Student: The target is a DUF551 domain-containing protein from Pseudomonadota, possibly just one domain of it: MNSWQPIATAPKDGTEILLFRSACVLDGEAVASRVTSGAWIEWQKTASEYHGTTGEYLGTSVQDEGASWMSWDGGFRYDAPPTHWMPLPDGPAQPPAMTGRESPE

The starting binder is an antibody Fv: VH: QVQLQESGPGLVEPSGTLSLTCAVSGGATIDDFWWTWVRQTPGTGLEWIGEINDKGKTNYNPSLKSRVTISVDKSKNQFSLKLSSVIAADTAAYYCAREVLPFSLFDYWGQGTLVTVSS VL: DIQMTQSPSSLSASVGDRVSITCRASQNIGIYLNWYQQKPGKAPKLLINAASNLQSGVPSRVSGSGSGTDFTLTISSLQSEDFATYYCQQTYNDPFTFGQGTKVEIK

This is the structural model for those sequences.
Amino acid sequence: MNSWQPIATAPKDGTEILLFRSACVLDGEAVASRVTSGAWIEWQKTASEYHGTTGEYLGTSVQDEGASWMSWDGGFRYDAPPTHWMPLPDGPAQPPAMTGRESPE
Amino acid sequence: QVQLQESGPGLVEPSGTLSLTCAVSGGATIDDFWWTWVRQTPGTGLEWIGEINDKGKTNYNPSLKSRVTISVDKSKNQFSLKLSSVIAADTAAYYCAREVLPFSLFDYWGQGTLVTVSS
Amino acid sequence: DIQMTQSPSSLSASVGDRVSITCRASQNIGIYLNWYQQKPGKAPKLLINAASNLQSGVPSRVSGSGSGTDFTLTISSLQSEDFATYYCQQTYNDPFTFGQGTKVEIK
Repeated sequence: MNSWQPIATAPKDGTEILLFRSACVLDGEAVASRVTSGAWIEWQKTASEYHGTTGEYLGTSVQDEGASWMSWDGGFRYDAPPTHWMPLPDGPAQPPAMTGRESPE
Repeated sequence: QVQLQESGPGLVEPSGTLSLTCAVSGGATIDDFWWTWVRQTPGTGLEWIGEINDKGKTNYNPSLKSRVTISVDKSKNQFSLKLSSVIAADTAAYYCAREVLPFSLFDYWGQGTLVTVSS
Repeated sequence: DIQMTQSPSSLSASVGDRVSITCRASQNIGIYLNWYQQKPGKAPKLLINAASNLQSGVPSRVSGSGSGTDFTLTISSLQSEDFATYYCQQTYNDPFTFGQGTKVEIK
């Protein structure tokens, strides 16, 4: 039986999992619970670099970096992160193919 | 609750330097965030000026880069904007804001301060 | 620079109306799109980050959707406090840029 586990035990290796945030109150407003799929994603903030005198483009530089739980549907709020996780479930069982029926030739 | 407040002169002469400070309070510190300046006019709308992080790294709008300096004073929990060689087009409401990664959202803003460039 | 174009520039509506504001980016920005509300004489207030994530304290009648180049802010049942100007902002690449705004006025 799959069950929800505390987010602290979740894999942080990029494996896609189900993410849950409990219903909560933020700044006096009720916020509904949320279920989606996502992963722990490392991210970088970059900026374009230009030569101070000539204006020549010099490439990009990494200005900051971090990691967070990110989901395909736009993610969790930064101030209301997921609280629990579980592995993605298998899809529904497929009916057996109808290979035992004779088809017209 | 996080609060930001701009301060500085509301009137600057042409070719002078616009100088503003943003004080951060309400249980927030400069650490672990980026801090940004934005200005607004009816003609240009909202315009991002630039940003600084707690380690002093800066990024500036290329259109203003030659005239802009943003700095941070962690001991005073403040960051500042200097815009040199001002012209009439620099007349605007100036806002400071906190920037949260990775999406660079500006979740807390100062009240804004009007700066007029006039002779 | 990535240009952000909002539609419409203004609209008139009554309390209880459903309104939608669109924002189009000049290139794919993924979900790096934020929405702000601004009332006269006040700073912008963040409503939505990452295209769809509602900020704390923002009523559930406000929602955001979209990805890539086309984004929509929807207010499902307009209230008197929703009459304001709304801005989208891309944060995919520097310089960060805002749409020109959409003014929502009382009919």

How does it sit?

Tutor: The structures are modelled, so every effect on binding is a prediction rather than a measurement. H: and L: mark the binder's heavy and light chains, target residues have no prefix, and numbering is sequential along each chain.

The heavy loops lie against the target's strands. H:Glu51 and H:Glu99 form salt bridges with Lys45, while H:Trp34 and H:Leu101 lean on it. H:Pro102 and H:Phe103 meet Trp43 and Met70, respectively. CDR-L2 hydrogen-bonds to the loop running from Asp73 to Arg77. This design is our first reference.

Student: Take H:W34Y/H:V100F/L:F96E. H:Trp34 touches Lys45 and Gln63 and hydrogen-bonds to Asp64, H:Val100 rests on Tyr78, and L:Phe96 grazes Lys45. Does the mutant bind more tightly than the reference?

Tutor: No, about as tightly, by prediction. The pose shifts, with H:Tyr34 keeping Lys45 and the Asp64 bond, H:Phe100 meeting Arg77, and L:Glu96 forming a salt bridge with Lys45. Gains and losses may cancel.

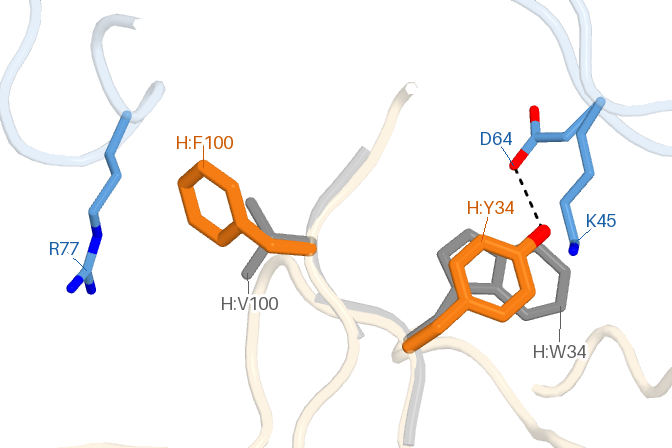
H:W34Y and H:V100F near Lys45, Asp64 and Arg77, with the old binder overlaid on the new pose, old side chains gray, new ones orange and target residues blue. In every panel, a dashed line is a polar contact in that particular model; only those that persist from model to model count as bonds in the text.

Student: The backbone of L:Leu54 hydrogen-bonds to Arg77. Does L:L54V hold on more tightly?

Tutor: Seemingly not; its predicted grip stays similar. Valine has no lasting contact, while H:Tyr108 now meets Asp27, perhaps compensating.

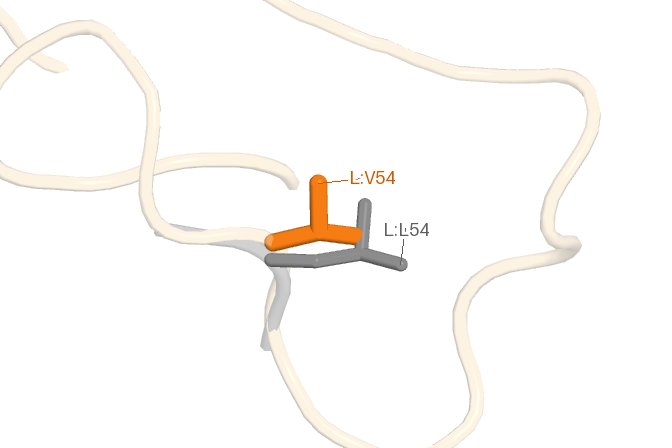
L:L54V, with no target residue near enough to draw.

Student: H:W34F/L:D94N replaces the tryptophan on Lys45, Gln63 and Asp64, and an aspartate against Ala47. Is binding enhanced?

Tutor: No, predicted binding is greatly diminished. No reliable pose emerges, so contacts cannot explain it. Phenylalanine lacks a group to bond with Asp64, but either change could be responsible.

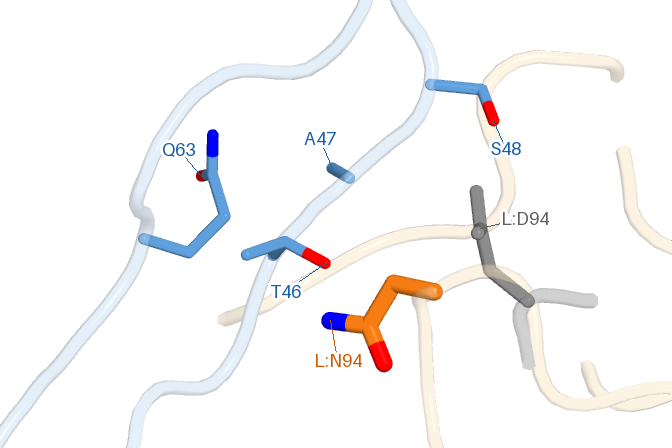
L:D94N with Thr46, Ala47, Ser48 and Gln63.

Student: H:W34F/H:F103M/H:S104V alters that tryptophan, the phenylalanine on Met70 and a serine brushing Lys45. Does it bind more tightly?

Tutor: No, far less tightly in the prediction, again without a trustworthy pose. H:W34F is common to both failures, which makes it suspect, though neither isolates it.

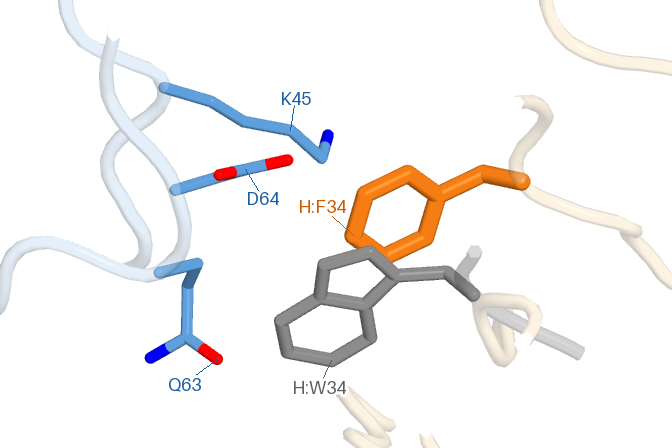
H:W34F with Lys45, Gln63 and Asp64.

Student: H:W34Q/H:P102G/L:Q55Y replaces the same tryptophan, the proline on Trp43 and a glutamine whose backbone bonds to Arg77. Is its hold tighter?

Tutor: Seemingly not; the modelled grip is similar. H:Gln34 and H:Gly102 only skim the target, and L:Tyr55 has no stable contact. However, the binder moves, bringing H:Phe103 onto Ile41 and Trp43 and bonding L:Tyr32 to the Gln44 backbone, which may compensate. So H:Trp34 is not indispensable in every setting.

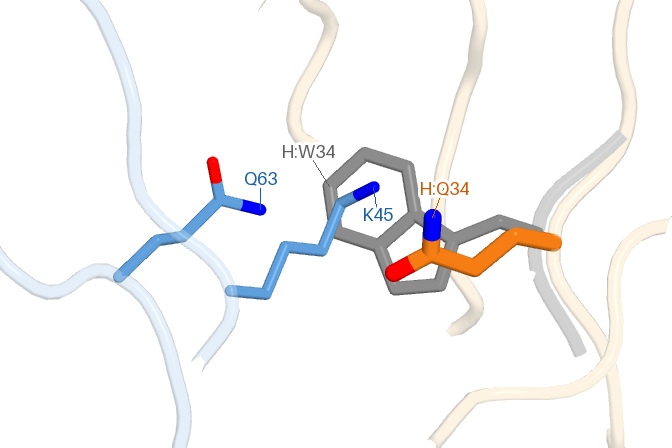
H:W34Q with Lys45 and Gln63.

Student: Does L:D94P, replacing the aspartate against Ala47, enhance binding?

Tutor: No, predicted binding is essentially unaltered. Proline still lies against Ala47, and hydrogen bonds appear from H:Asn59 to Gln63 and from L:Asn93 to the Ser48 backbone. The negative charge seems unnecessary here.

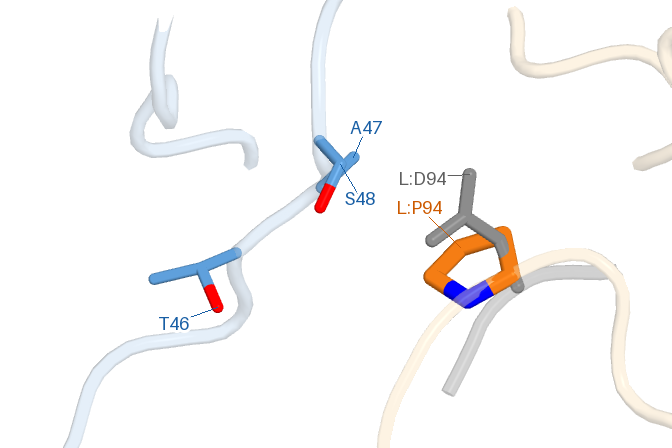
L:D94P beside Thr46, Ala47 and Ser48.

Student: H:Leu101 nestles against Trp43, Lys45 and Asp64, while L:Ile31 hardly reaches Gly74. Does H:L101K/L:I31S bind more tightly?

Tutor: No, it is expected to bind far less tightly, and its pose is uncertain. Putting a positive charge beside Lys45 in place of a hydrophobic contact is a plausible cause, although L:I31S may contribute.

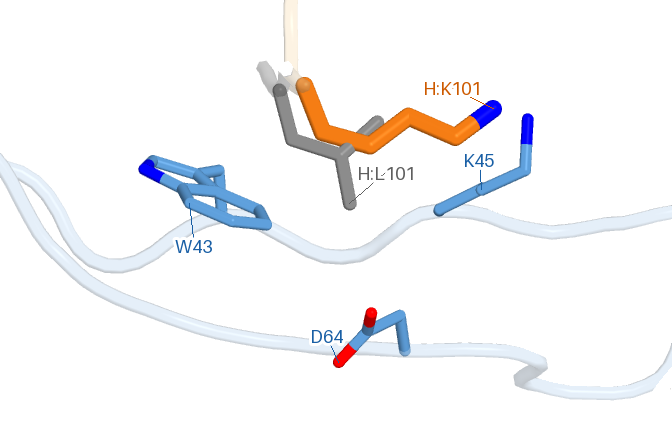
H:L101K overlaid on the earlier pose, with Trp43, Lys45 and Asp64.

Student: H:E51S/L:S52L removes a salt bridge to Lys45 and a hydrogen bond to the Asp73 backbone. Does it hold more tightly?

Tutor: Seemingly not; its computed grip stays similar. H:Ser51 makes no persistent contact, and L:Leu52 rests on Trp72. Perhaps H:Glu99 is partner enough for Lys45, or the new packing offsets the loss.

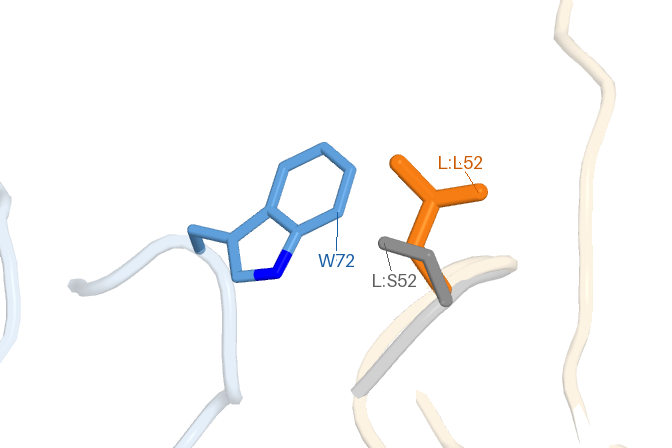
L:S52L beside Trp72.

Student: Is binding enhanced by L:S52H, at that same serine bonded to Asp73?

Tutor: No, it is essentially unaltered in the prediction. Histidine also settles on Trp72, and H:Tyr108 meets Asp27, apparently an even trade for the bond.

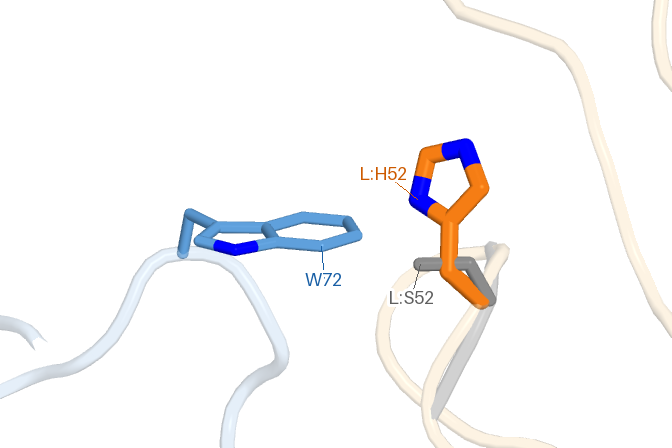
L:S52H beside Trp72.

Student: And with L:S52G, which removes the side chain reaching Asp73 altogether, is binding tighter?

Tutor: No, it is predicted to be about as tight. Glycine loses touch with the target, while H:Arg98 meets Tyr78. This position appears tolerant.

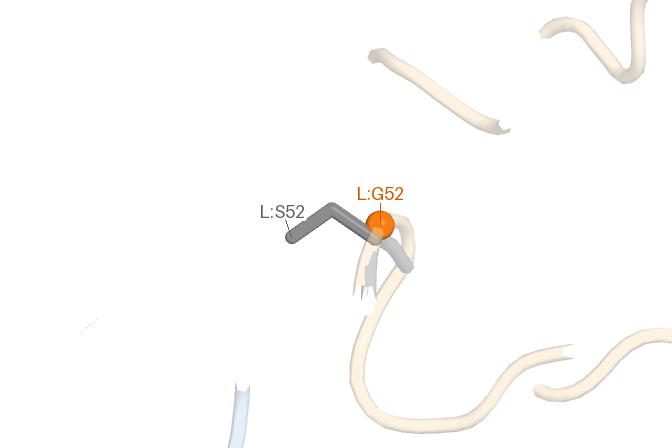
L:S52G, with no target residue within drawing range.

Student: H:Asp32 has no regular partner, and L:Asn53 bonds to the backbone of Gly74 and Gly75. Does H:D32G/L:N53L hold on more tightly?

Tutor: Seemingly yes; predicted binding improves, and this becomes the reference. H:Gly32 brushes Tyr78, and L:Leu53 lies against Asp73. In the shifted pose, H:Arg98 forms a salt bridge with Asp27, H:Val2 touches Asp27 too, and H:Phe33 meets Arg77. This repositioning may explain the gain, but neither change can claim it alone.

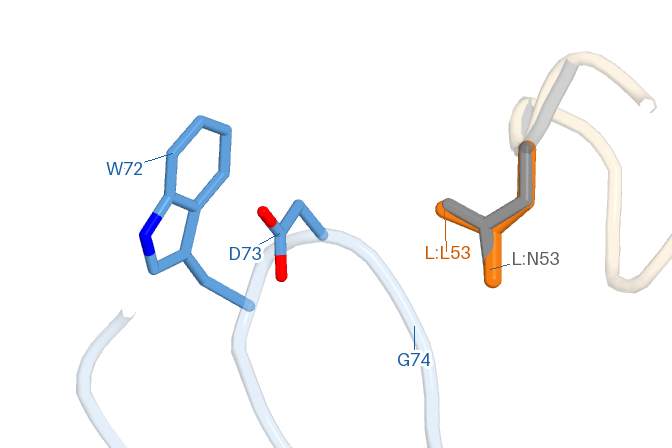
L:N53L with Trp72, Asp73 and Gly74.

Student: H:P102L/L:L53N/L:F96V replaces the proline on Trp43, the new leucine on Asp73 and the phenylalanine grazing Lys45. Is binding enhanced?

Tutor: No, predicted binding is diminished. The pose moves, and although H:Leu102 reaches Trp43 and Met70, L:Asn53 merely skims Trp72 through Gly74, and L:Val96 loses contact. Those light-chain losses may outweigh the added packing.

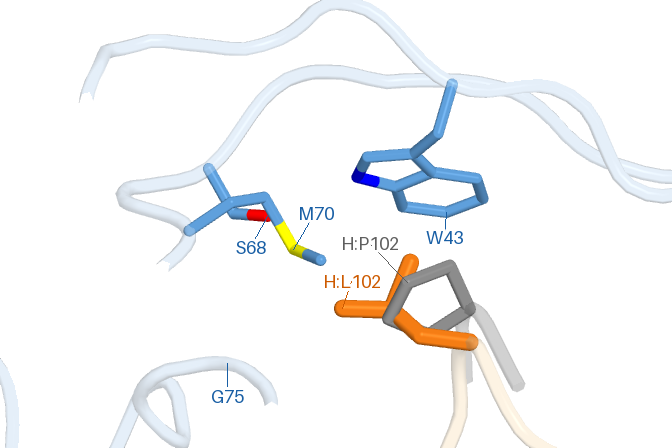
H:P102L with Trp43, Ser68, Met70 and Gly75.

Student: H:Asn53 only just reaches Asp64. Does H:N53R bind more tightly?

Tutor: No, less tightly, by prediction. Arginine forms a salt bridge with Asp64, and L:Leu53 gains Trp72, so the contacts don't explain the decline. Possibly the bridge fails to repay the cost of stripping water from a long, charged side chain.

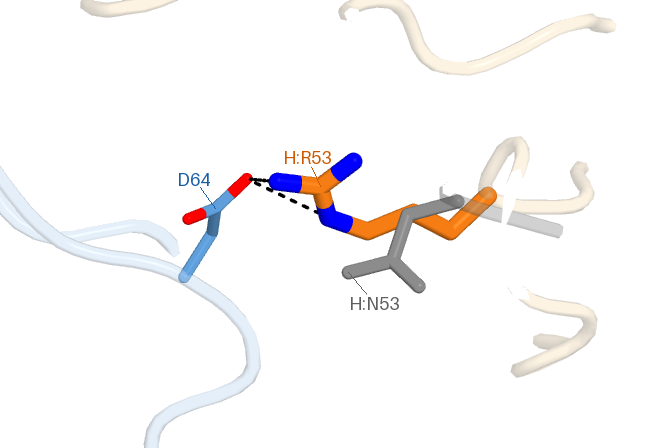
H:N53R beside Asp64.

Student: In this reference, L:Asp94 touches Ala47 and hydrogen-bonds to Ser48. Does L:D94A hold more tightly?

Tutor: Seemingly yes; its modelled grip strengthens, making it the new reference. Alanine stays against Ala47, and its backbone bonds to those of Thr46 and Ser48. L:Tyr92 and L:Asn93 gain bonds to Thr46, and L:Asp1 to Tyr50, though H:Trp34 leaves Gln63. A small, neutral residue probably lets CDR-L3 pair with this strand. Proline, which brought no gain earlier, lacks the backbone NH for such pairing.

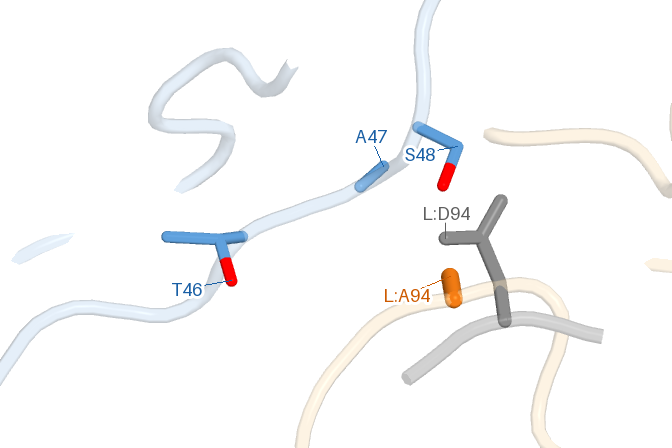
L:D94A alongside Thr46, Ala47 and Ser48.

Student: H:K57L/L:A94V changes a lysine lying on Gln63 and that strand-paired alanine. Is binding enhanced?

Tutor: No, computed binding is greatly diminished. Valine keeps the backbone bonds and Ala47, but H:Leu57 scarcely reaches Gln63, and H:Leu101 comes off Lys45. Those losses may matter, though they don't clearly account for so large a drop.

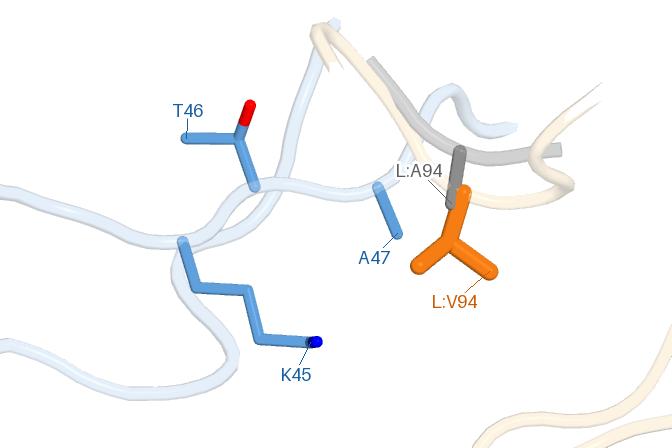
L:A94V with Lys45, Thr46 and Ala47.

Student: H:Phe33 rests on Arg77 and Tyr78, H:Leu105 has no stable contact, and L:Phe96 grazes Lys45. Does H:F33D/H:L105Y/L:F96W bind more tightly?

Tutor: Yes, more tightly in the prediction, and it becomes the reference. H:Asp33 forms a salt bridge with Arg77, and L:Trp96 presses against Lys45. H:Tyr105 still has no firm partner, and H:Leu101 loses Asp64. Charge pairing and a larger ring along the lysine's hydrocarbon stem are both plausible contributors.

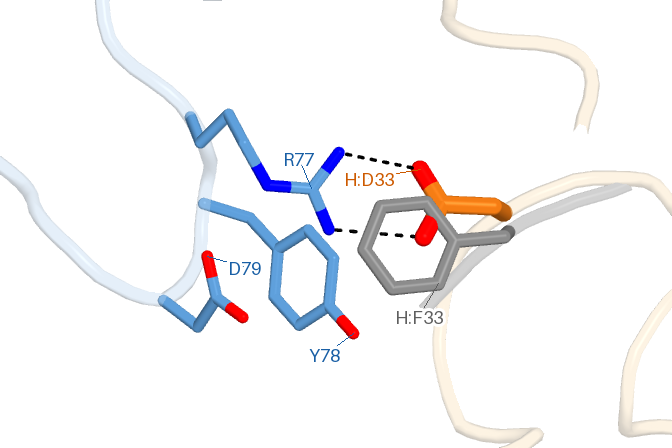
H:F33D with Arg77, Tyr78 and Asp79.

Student: H:Ser104 brushes Lys45, H:Tyr108 lies on Asp27, and L:Leu53 now only skims Trp72 through Gly74. Does H:S104T/H:Y108H/L:L53F hold more tightly?

Tutor: Seemingly not; its predicted grip loosens. L:Phe53 settles on Trp72 and Gly74, and H:Leu101 regains Asp64, but H:Thr104 remains marginal and H:His108 hardly meets Asp27. That weakened contact may be the cost, though the changes aren't separated.

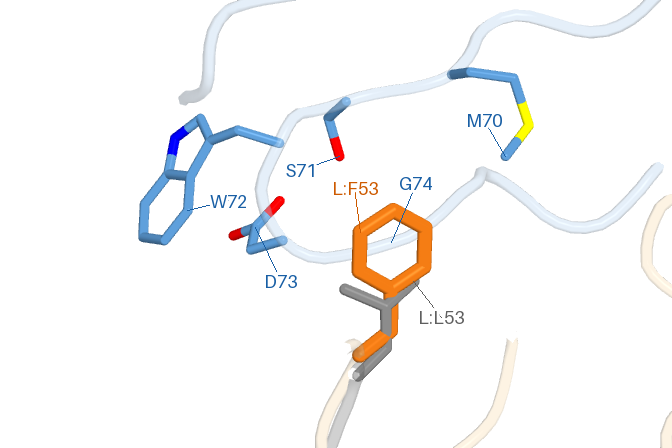
L:L53F beside the stretch from Met70 to Gly74.

Student: Which design comes out best?

Tutor: The one carrying H:D32G/H:F33D/H:L105Y/L:N53L/L:D94A/L:F96W. It is predicted to bind far better than the start, with a confidently modelled interface. Its sequence is: VH: QVQLQESGPGLVEPSGTLSLTCAVSGGATIDGDWWTWVRQTPGTGLEWIGEINDKGKTNYNPSLKSRVTISVDKSKNQFSLKLSSVIAADTAAYYCAREVLPFSYFDYWGQGTLVTVSS VL: DIQMTQSPSSLSASVGDRVSITCRASQNIGIYLNWYQQKPGKAPKLLINAASLLQSGVPSRVSGSGSGTDFTLTISSLQSEDFATYYCQQTYNAPWTFGQGTKVEIK

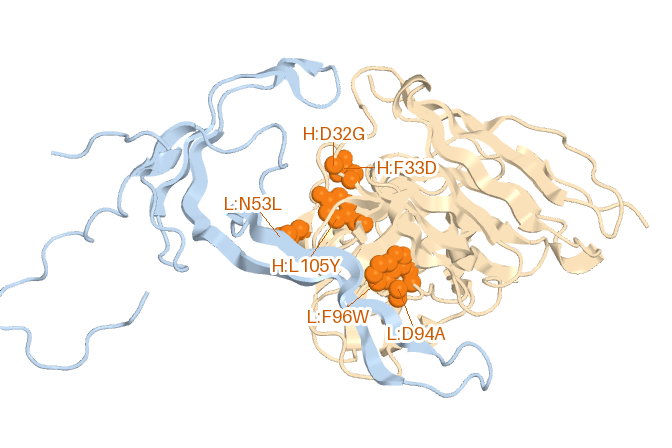
The final complex, with the target pale blue, the binder pale orange and side chains that differ from the start as orange spheres.

Student: What does this target want from a binder?

Tutor: The predictions favor surrounding Lys45 with acids for its charge, H:Glu51 and H:Glu99, and large nonpolar surfaces for its stem, H:Trp34, H:Leu101 and L:Trp96. Next door, hydrophobic H:Pro102 and H:Phe103 cover the Trp43 and Met70 patch.

On one flank, they favor alanine at L:94, pairing its backbone with Thr46 and Ser48, the only gain traced to a single change. On the other, they favor opposite charges, H:Asp33 facing Arg77 and H:Arg98 facing Asp27. Glycine at H:32 and leucine at L:53 are favored as a pair, while L:52 accepts varied side chains.

They argue against arginine at H:53. Lysine at H:101, phenylalanine at H:34 and the H:K57L/L:A94V pair also look best avoided, though individual blame is uncertain. An extra salt bridge or a bulkier contact does not by itself ensure tighter predicted binding.